Target, the DUF7683 domain-containing protein from Pseudomonas: MSFLIMGFEKGKDELVYEHEINLSVQDLMPVMKWSEITDCIGADFPISSAQAEEISDLALVSFPAGLNLYLSSCE

Starting antibody Fv, with its heavy chain (HC) and light chain (LC) each numbered sequentially: VH: EVQLVESGAEVKKPGSSVKVSCKASGYTFTSSTIHWVRQAPGQGLEWMGGIDPFYDETYYAQKFQGRVTITADESTSTAYMELSSLRSEDTAVYYCARLISPNGGYLDVWGQGTTVTVSS VL: QSALTQPASVSGSLGQSVTISCTGTNSDIRDGNYGSWYQQHPGKAPNLMIYETNRASGVSNRFSGSKSGNTASLTISGLQAEDEADYYCSSYKGEFRVVFGGGTKLTVL

Here is the predicted structure of the unmutated complex.
């Protein structure tokens, strides 16, 4: 299981940023408030500014400012 | 059992403020976000805003930005919504609801609703 | 304002099936992000019926959710009198915004 950060331009709903992050489900569970590993499957999850900052710190990846960010799972 | 219990009905004059409480029980308060949704008589559901009590992070609908303040008190497991500068159009039932994250998020538990009536 | 479009009303006879549509943008109803469905009887709080294509705990198997393109659908089979209610679709968007459709009044004839 790998994870992807997707960024959409505000007001346009256009995907403008995609970046794979090197974090496990276990790393993301407390940030995303998932209670079971299977909670990460089947959706794109919007992430808040605070969640994005924590994911950025954990993954050592900077995300562009001013985007609507989502966390998605990929195989 | 997860429950959200809201404070009682309020009758308010135009120009005043109302603060509705939402006491959570049966789960770890910081594990979910709490959202506020109102419904004017005969109207649909309207999202006002929400709070993540873990990050103390708030979200507001553009329509209510500047008039609504959402807070949470972790020690009492209680969220609050305060709406200021009340108008007759603010007459509505105010719900709190818990949003949980499986599959992108949904409101699984709702409070019973708080009726706020704004009249002169 | 609502970004999710629902019909204002639908009707069906006892025992029939009805489908309520909910149409949004790709960011509302895109692949992997299904909406949720809520039932509301008069004077009561909304009640979660469907999240994604799953039924909430205690919800009858007469209720089902599906998606095709930018449209999510709630199908109610074997209509009963107690199904007469208002139905709302919803999605959870970026910056933690919750969006509701305008609601659909179901009348059981």
């Amino acid at each position: 299981m790998s994870f992807l950060i997707m960024g959409f331009e505000k007001g346009k709903d256009e995907l403008v940023y995609e970046h794979e992050i090197n974090l496990s489900v276990q790393d993301l569970m407390p940030v995303m408030k998932w209670s079971e590993i299977t909670d990460c499957i089947g959706a794109d999850f919007p992430i808040s500014s605070a969640q994005a900052e924590e994911i950025s710190d954990l993954a050592l990846v900077s995300f562009p400012a001013g985007l609507n960010l989502y966390l998605s799972s990929c195989e | 059992e997860v429950q959200l219990v809201e404070s009682g009905a309020e009758v308010k004059k135009p120009g005043s403020s109302v603060k509705v409480s939402c006491k959570a029980s049966g789960y770890t308060f910081t594990s979910s976000t709490i959202h506020w949704v109102r419904q004017a008589p005969g109207q649909g559901l309207e999202w006002m805003g929400g709070i993540d009590p873990f990050y103390d992070e708030t979200y507001y609908a553009q329509k209510f930005q500047g008039r609504v303040t959402i807070t949470a008190d972790e020690s009492t497991s209680t969220a609050y919504m305060e709406l200021s500068s009340l108008r007759s159009e603010d007459t509505a039932v105010y719900y709190c609801a818990r949003l949980i994250s499986p599959n992108g998020g949904y409101l699984d538990v709702w409070g019973q609703g708080t009726t706020v009536t704004v009249s002169s | 304002q609502s970004a999710l479009t629902q019909p204002a009303s639908v009707s069906g006879s006892l025992g029939q099936s009805v489908t309520i549509s909910c149409t949004g943008t790709n960011s509302d109803i895109r692949d992997g992000n299904y909406g949720s469905w809520y039932q509301q009887h008069p004077g009561k709080a909304p009640n979660l019926m469907i999240y994604e294509t799953n039924r909430a705990s205690g919800v009858s198997n007469r209720f089902s959710g599906s998606k095709s393109g930018n449209t999510a659908s709630l199908t109610i089979s074997g209509l009963q009198a107690e199904d007469e209610a208002d139905y709302y679709c919803s999605s959870y968007k970026g910056e933690f915004r919750v969006v509701f459709g305008g609601g659909t009044k179901l009348t059981v004839l």

Every structure and change in binding here is a computed prediction, with nothing measured.

Q: The starting design has no reliably placed complex, so the contacts of HC Phe54 in CDR-H2 are unknown. What does HC F54Q do?

A: Predicted binding is stronger, making this the best design so far. The glutamine hydrogen-bonds to target Lys33 and the backbone of target Pro30. Its amide probably suits these polar partners better than a phenyl ring does.

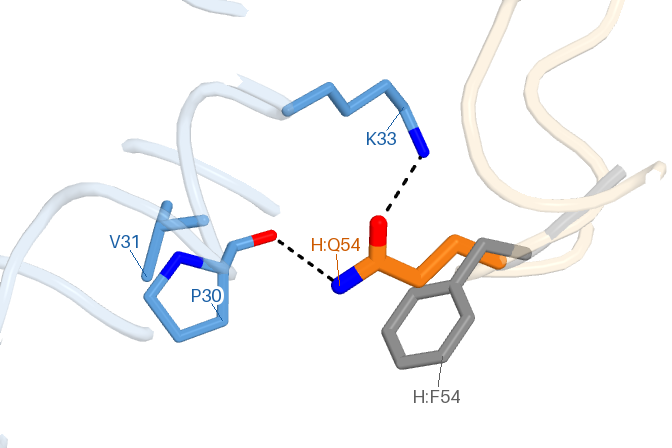
HC F54Q beside target Pro30, Val31 and Lys33, with the old side chain gray, the new one orange and target residues blue. In every panel, a dashed line is a polar contact in that particular model; a bond that most other predictions lack is treated as absent in the text.

Q: In the same loop, HC Glu57 hydrogen-bonds to target Ser48 and the backbone of Ser49 and Ala50, and rests against Ala50. How does HC E57M fare?

A: Predicted binding is far weaker, so glutamate stays. The variant has no dependable docking position. Methionine has similar reach, but likely cannot replace the carboxylate's hydrogen bonds.

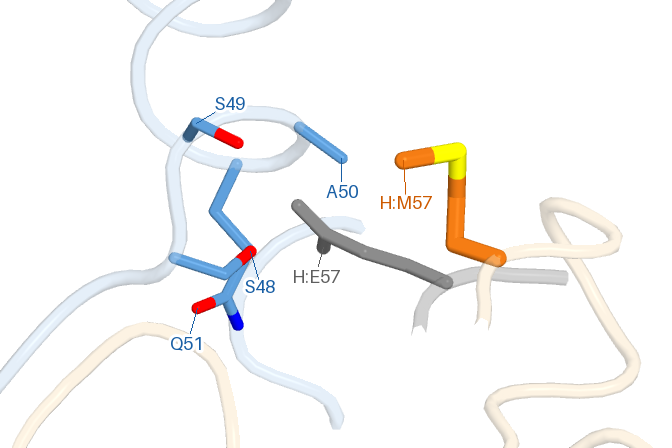
HC E57M with target Ser48, Ser49, Ala50 and Gln51.

Q: LC Gly32 in CDR-L1 shares a backbone-to-backbone hydrogen bond with target Asp44. What comes of LC G32K?

A: Predicted binding is essentially unchanged, and the mutation is not kept. Lysine lies against target Ala43 and Asp44 and hydrogen-bonds to Ser72 and the Ser73 backbone, while LC Asn33 picks up a bond to the Asp44 backbone. These contacts may only offset the cost of pinning down a flexible side chain.

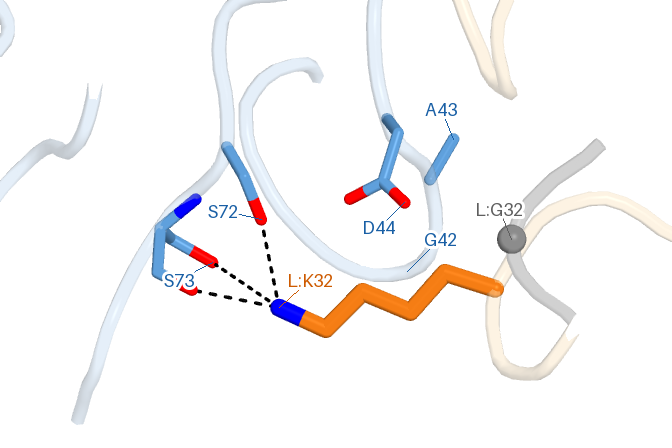
LC G32K near target Ala43, Asp44, Ser72 and Ser73.

Q: HC Tyr55 in CDR-H2 sits against target Ala50, Gln51 and Glu54, and hydrogen-bonds to that glutamate. What happens with HC Y55A?

A: The result is much weaker predicted binding, so tyrosine remains. The complex cannot be modelled with confidence, but a methyl group presumably supplies neither the ring's surface nor its hydrogen bond.

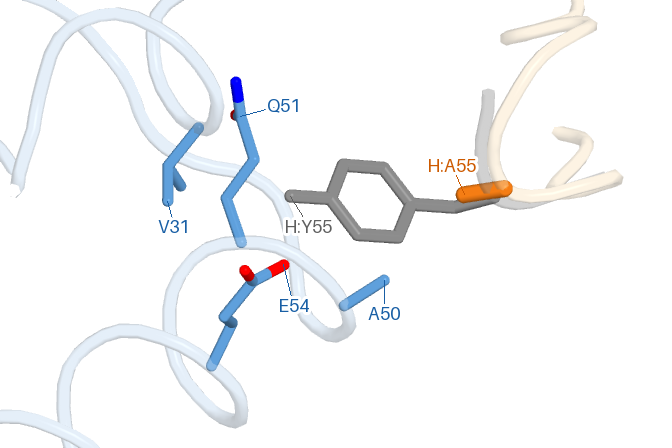
HC Y55A laid onto the earlier design's pose, with target Val31, Ala50, Gln51 and Glu54.

Q: HC Y55F keeps that ring and removes the hydroxyl that bonds to target Glu54. How does it compare with the best design so far?

A: It is predicted to bind more weakly and is set aside. Its placement is uncertain too. The drop is smaller than with alanine, suggesting that ring and hydroxyl both contribute.

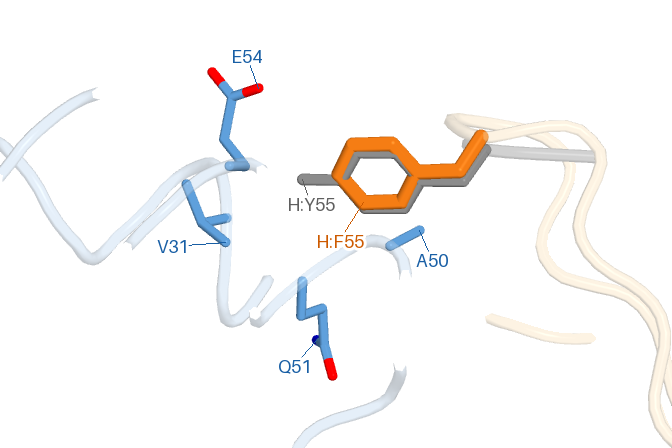
HC Y55F beside target Val31, Ala50, Gln51 and Glu54.

Q: This round pairs HC Y55F with HC E57T, changing residues that together touch target Ser48 through Gln51, plus Glu54. What is the effect?

A: Predicted binding weakens sharply, and neither mutation is kept. No clear binding mode emerges. The loss exceeds that of Y55F alone, perhaps because threonine is too short to reproduce glutamate's bonds.

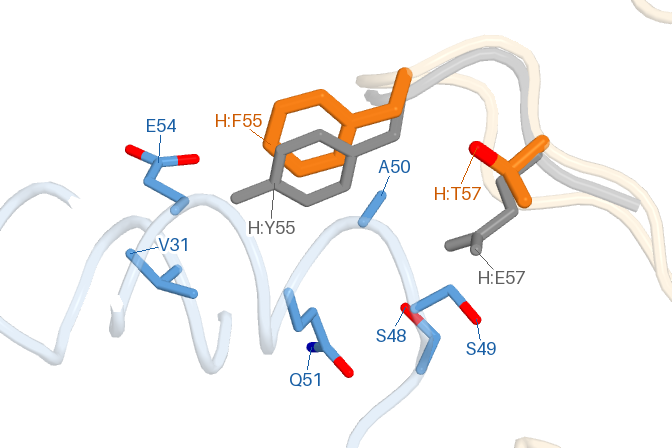
HC Y55F and E57T laid onto the earlier design's pose, with target Ser48, Ser49, Ala50, Gln51 and Glu54.

Q: What about HC E57V by itself, replacing the glutamate that bonds to target Ser48, Ser49 and Ala50?

A: Far weaker binding is predicted, with no trustworthy pose, so glutamate stays. Together with methionine and threonine, valine suggests that this stretch favors a carboxylate, a good acceptor for hydroxyl and backbone NH groups.

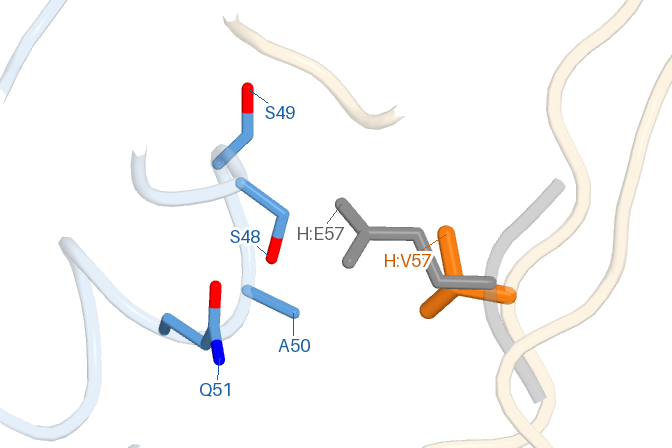
HC E57V near target Ser48, Ser49, Ala50 and Gln51.

Q: HC Tyr55 contacts target Ala50, Gln51 and Glu54, while LC Lys93 in CDR-L3 grazes target Pro46 and Tyr70. What do HC Y55S and LC K93N do together?

A: They leave predicted binding much weaker and are dropped. The antibody's position is unresolved. Losing the tyrosine could be explanation enough, given the earlier rounds, but the effect of K93N cannot be separated.

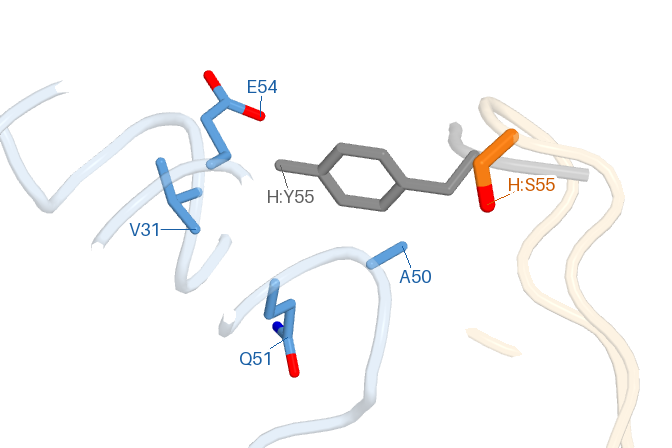
HC Y55S laid onto the earlier design's pose, with target Val31, Ala50, Gln51 and Glu54.

Q: LC Asp31 in CDR-L1 brushes target Asp44, and the backbone of LC Gly94 in CDR-L3 hydrogen-bonds to target Tyr70. How do LC D31A and LC G94Y fare as a pair?

A: Predicted binding strengthens, and both join HC F54Q in the best design so far. The alanine makes no lasting target contact, while the new tyrosine leans on target Asn68. Removing a negative charge near Asp44 may help, as may the added packing, but neither mutation can be credited alone.

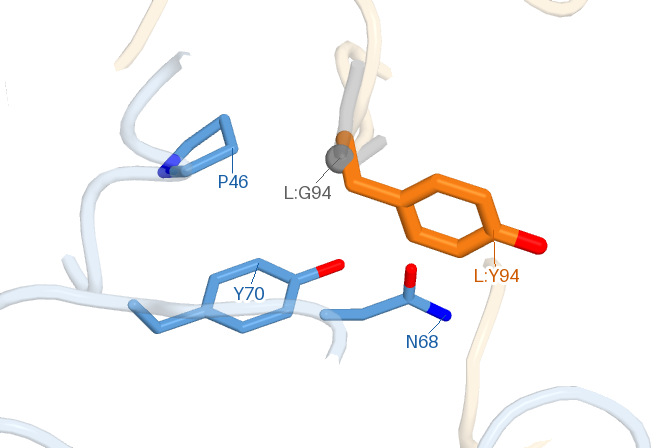
LC G94Y with target Pro46, Asn68 and Tyr70.

Q: LC Ser27 in CDR-L1 hydrogen-bonds to target Asp13. What follows from LC S27G?

A: Predicted binding falls steeply, so serine is retained. Glycine holds no steady contact, and a bond between HC Tyr59 and target Ser49 also disappears. The missing hydroxyl and a looser loop are plausible causes.

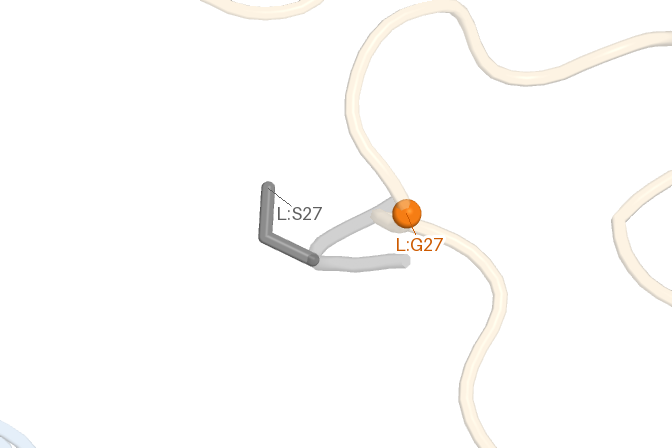
LC S27G, with the old binder laid onto the new pose and no target residue close enough to draw.

Q: LC Tyr94 now rests on target Asn68. What does LC Y94Q change?

A: Binding is predicted to be weaker, and tyrosine keeps its place. Glutamine touches target Pro46 and Tyr70 as well as Asn68, so the contacts do not explain the loss.

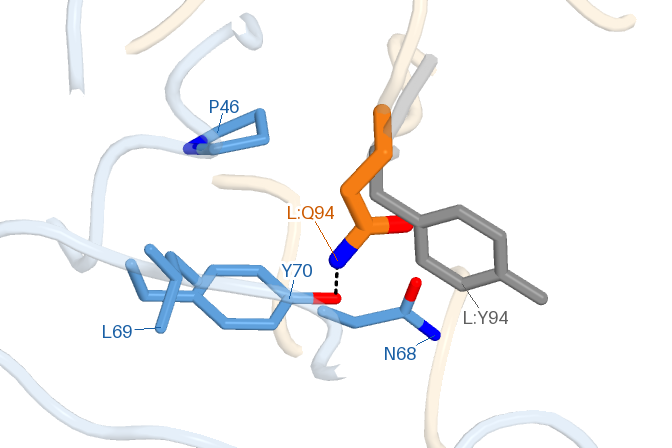
LC Y94Q beside target Pro46, Asn68, Leu69 and Tyr70.

Q: LC Asn33 in CDR-L1 makes glancing contact with target Asp44. How does LC N33D turn out?

A: Weaker predicted binding leaves asparagine in place. The new aspartate has no stable target contact. LC Tyr94 gains a hydrogen bond to target Asp13 and LC Phe96 meets target Pro46, but HC Tyr59 loses its bond to target Ser49. Repulsion from Asp44 may tip the balance.

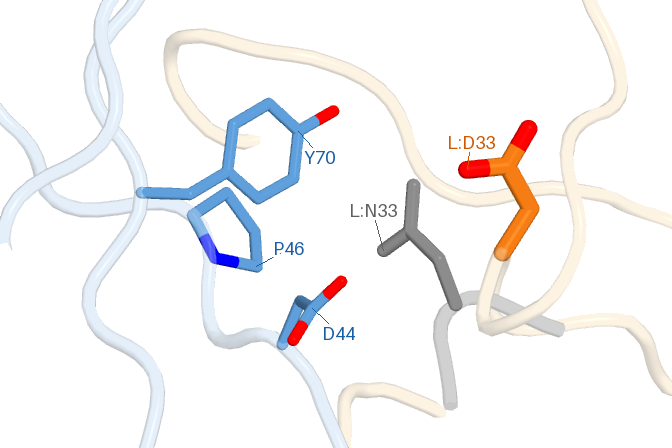
LC N33D near target Asp44, Pro46 and Tyr70.

Q: LC Tyr92 in CDR-L3 lies against target Pro46. What is the effect of LC Y92A?

A: Predicted binding is far weaker, and the mutation is discarded. Alanine hardly reaches the proline. LC Glu95 trades its salt bridge with target Lys10 for contacts with target Ser48 and the Ser49 backbone, and HC Tyr59 swaps its Ser49 bond for packing on Ser48. The lost ring probably both covers the proline and positions its neighbors.

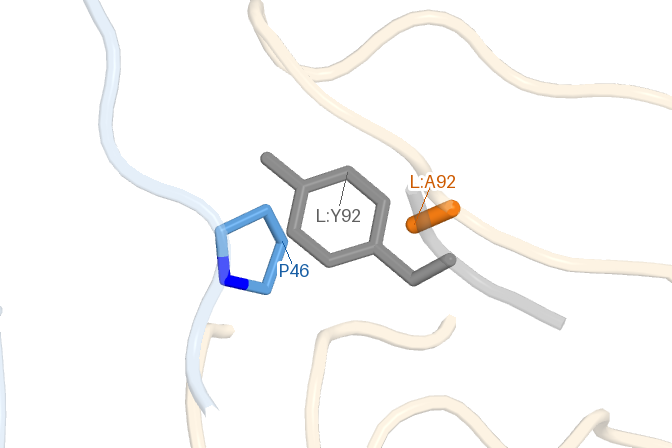
LC Y92A with target Pro46.

Q: LC S27K puts a positive charge where serine hydrogen-bonds to target Asp13. What happens?

A: Predicted binding becomes much weaker, so serine stays. Lysine only skims Asp13 and forms no salt bridge. Taken with glycine, this suggests that a small, well-placed polar group matters more here than an opposite charge.

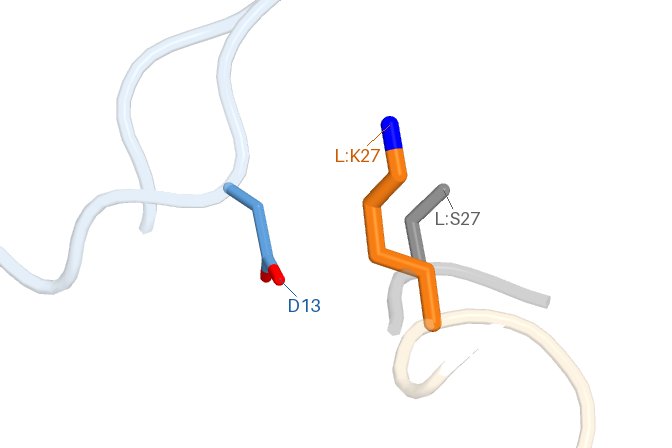
LC S27K beside target Asp13.

Q: In CDR-L3, LC Tyr94 touches target Asn68 and LC Glu95 forms a salt bridge with target Lys10. What comes of combining LC Y94L and LC E95Y?

A: The pair gives far weaker predicted binding and is not kept. No reliable pose is available. Tyrosine cannot maintain the salt bridge and leucine lacks a flat ring, so either or both could be responsible.

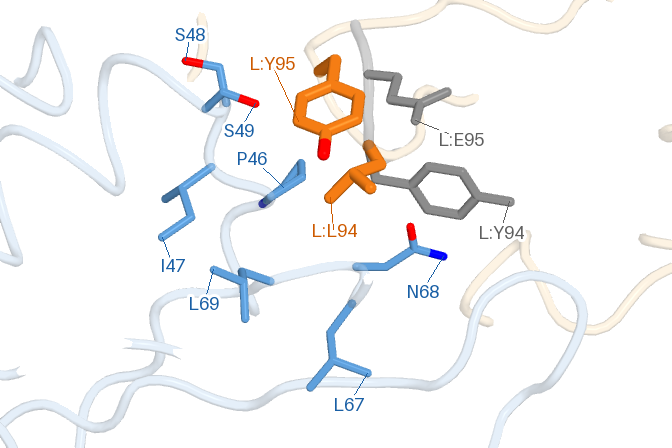
LC Y94L and E95Y with target Pro46 through Ser49 and Leu67 through Leu69.

Q: HC Asp52 in CDR-H2 makes a salt bridge with target Lys33. How does HC D52H compare?

A: Predicted binding drops a long way, and aspartate remains. The binding geometry becomes uncertain. Histidine is bulkier and mostly neutral, so it likely forfeits the charge pairing.

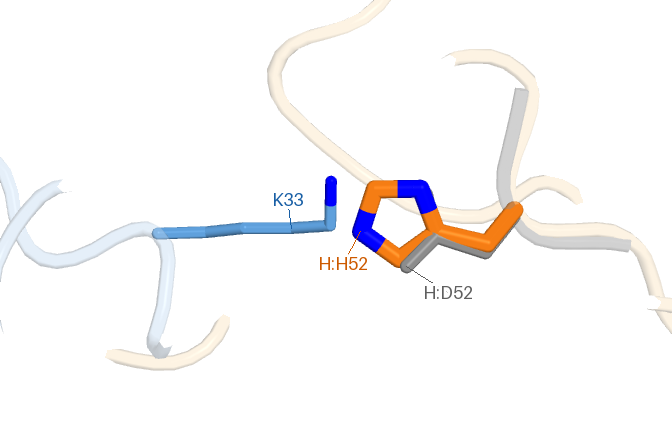
HC D52H laid onto the earlier design's pose, with target Lys33.

Q: LC Phe96 in CDR-L3 presses against target Ser48. What does LC F96Q do?

A: Predicted binding is far stronger, and the mutation is kept. Glutamine still touches Ser48 and adds hydrogen bonds to the target backbone at Pro46 and Ser48, likely satisfying polar groups that a phenyl ring cannot. Elsewhere, LC Glu52 meets target Ala43, the LC Tyr94 backbone bonds to target Tyr70, and HC Tyr59 exchanges its bond to target Ser49 for contact with Ser48.

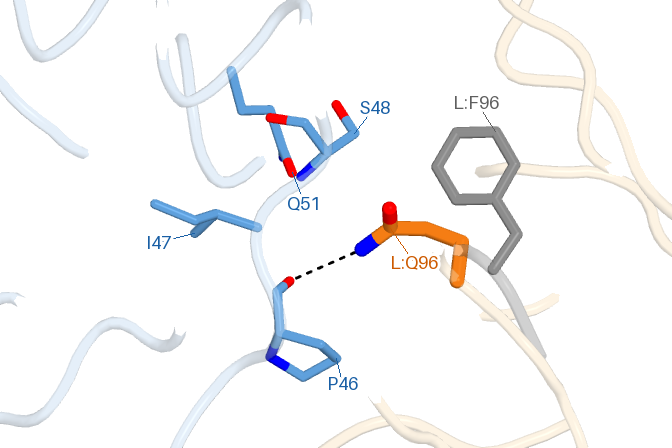
LC F96Q near target Pro46, Ile47, Ser48 and Gln51.

The best design overall carries HC F54Q with LC D31A, G94Y and F96Q. It has a confidently modelled interface and far stronger predicted binding than the start.

Its sequence is: VH: EVQLVESGAEVKKPGSSVKVSCKASGYTFTSSTIHWVRQAPGQGLEWMGGIDPQYDETYYAQKFQGRVTITADESTSTAYMELSSLRSEDTAVYYCARLISPNGGYLDVWGQGTTVTVSS VL: QSALTQPASVSGSLGQSVTISCTGTNSDIRAGNYGSWYQQHPGKAPNLMIYETNRASGVSNRFSGSKSGNTASLTISGLQAEDEADYYCSSYKYEQRVVFGGGTKLTVL

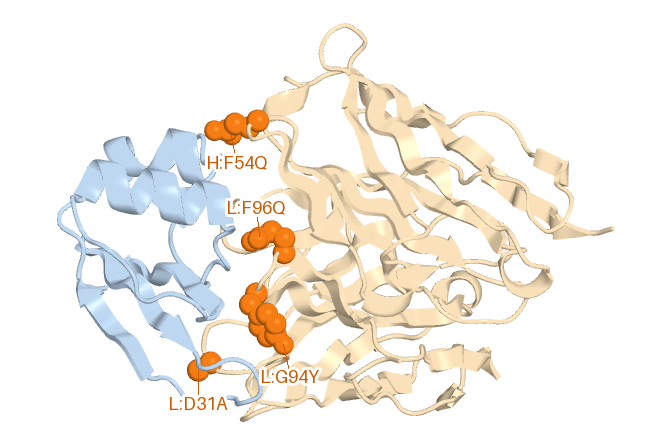
The whole final complex, with the target pale blue, the binder pale orange and side chains that differ from the start as orange spheres.

On the heavy chain, the predictions favor a CDR-H2 rich in hydrogen bonds. HC Asp52 and HC Gln54 give target Lys33 an acid and an amide, HC Tyr55 offers a ring and a hydroxyl around target Glu54, and HC Glu57 brings a carboxylate to target Ser48 through Ala50. In CDR-H3, HC Ser101 through Asn103 contact target Met32, Thr38, Asp39 and Ile41, though no round tests them.

On the light chain, they favor an aromatic ring at LC 92 against target Pro46 and a glutamine at LC 96 for the nearby target backbone. Serine is preferred at LC 27 beside target Asp13, although the final model makes that bond through the serine's backbone. Tyrosine does better than glutamine at LC 94, while the case for an acid at LC 95, facing target Lys10, is less direct.

The changes they disfavor are removing the CDR-H2 acids, trimming the interface tyrosines and adding negative charge near target Asp44. Extra contacts alone do not ensure stronger predicted binding. The clearest single gains come where glutamine replaces phenylalanine and hydrogen-bonds to the target's backbone.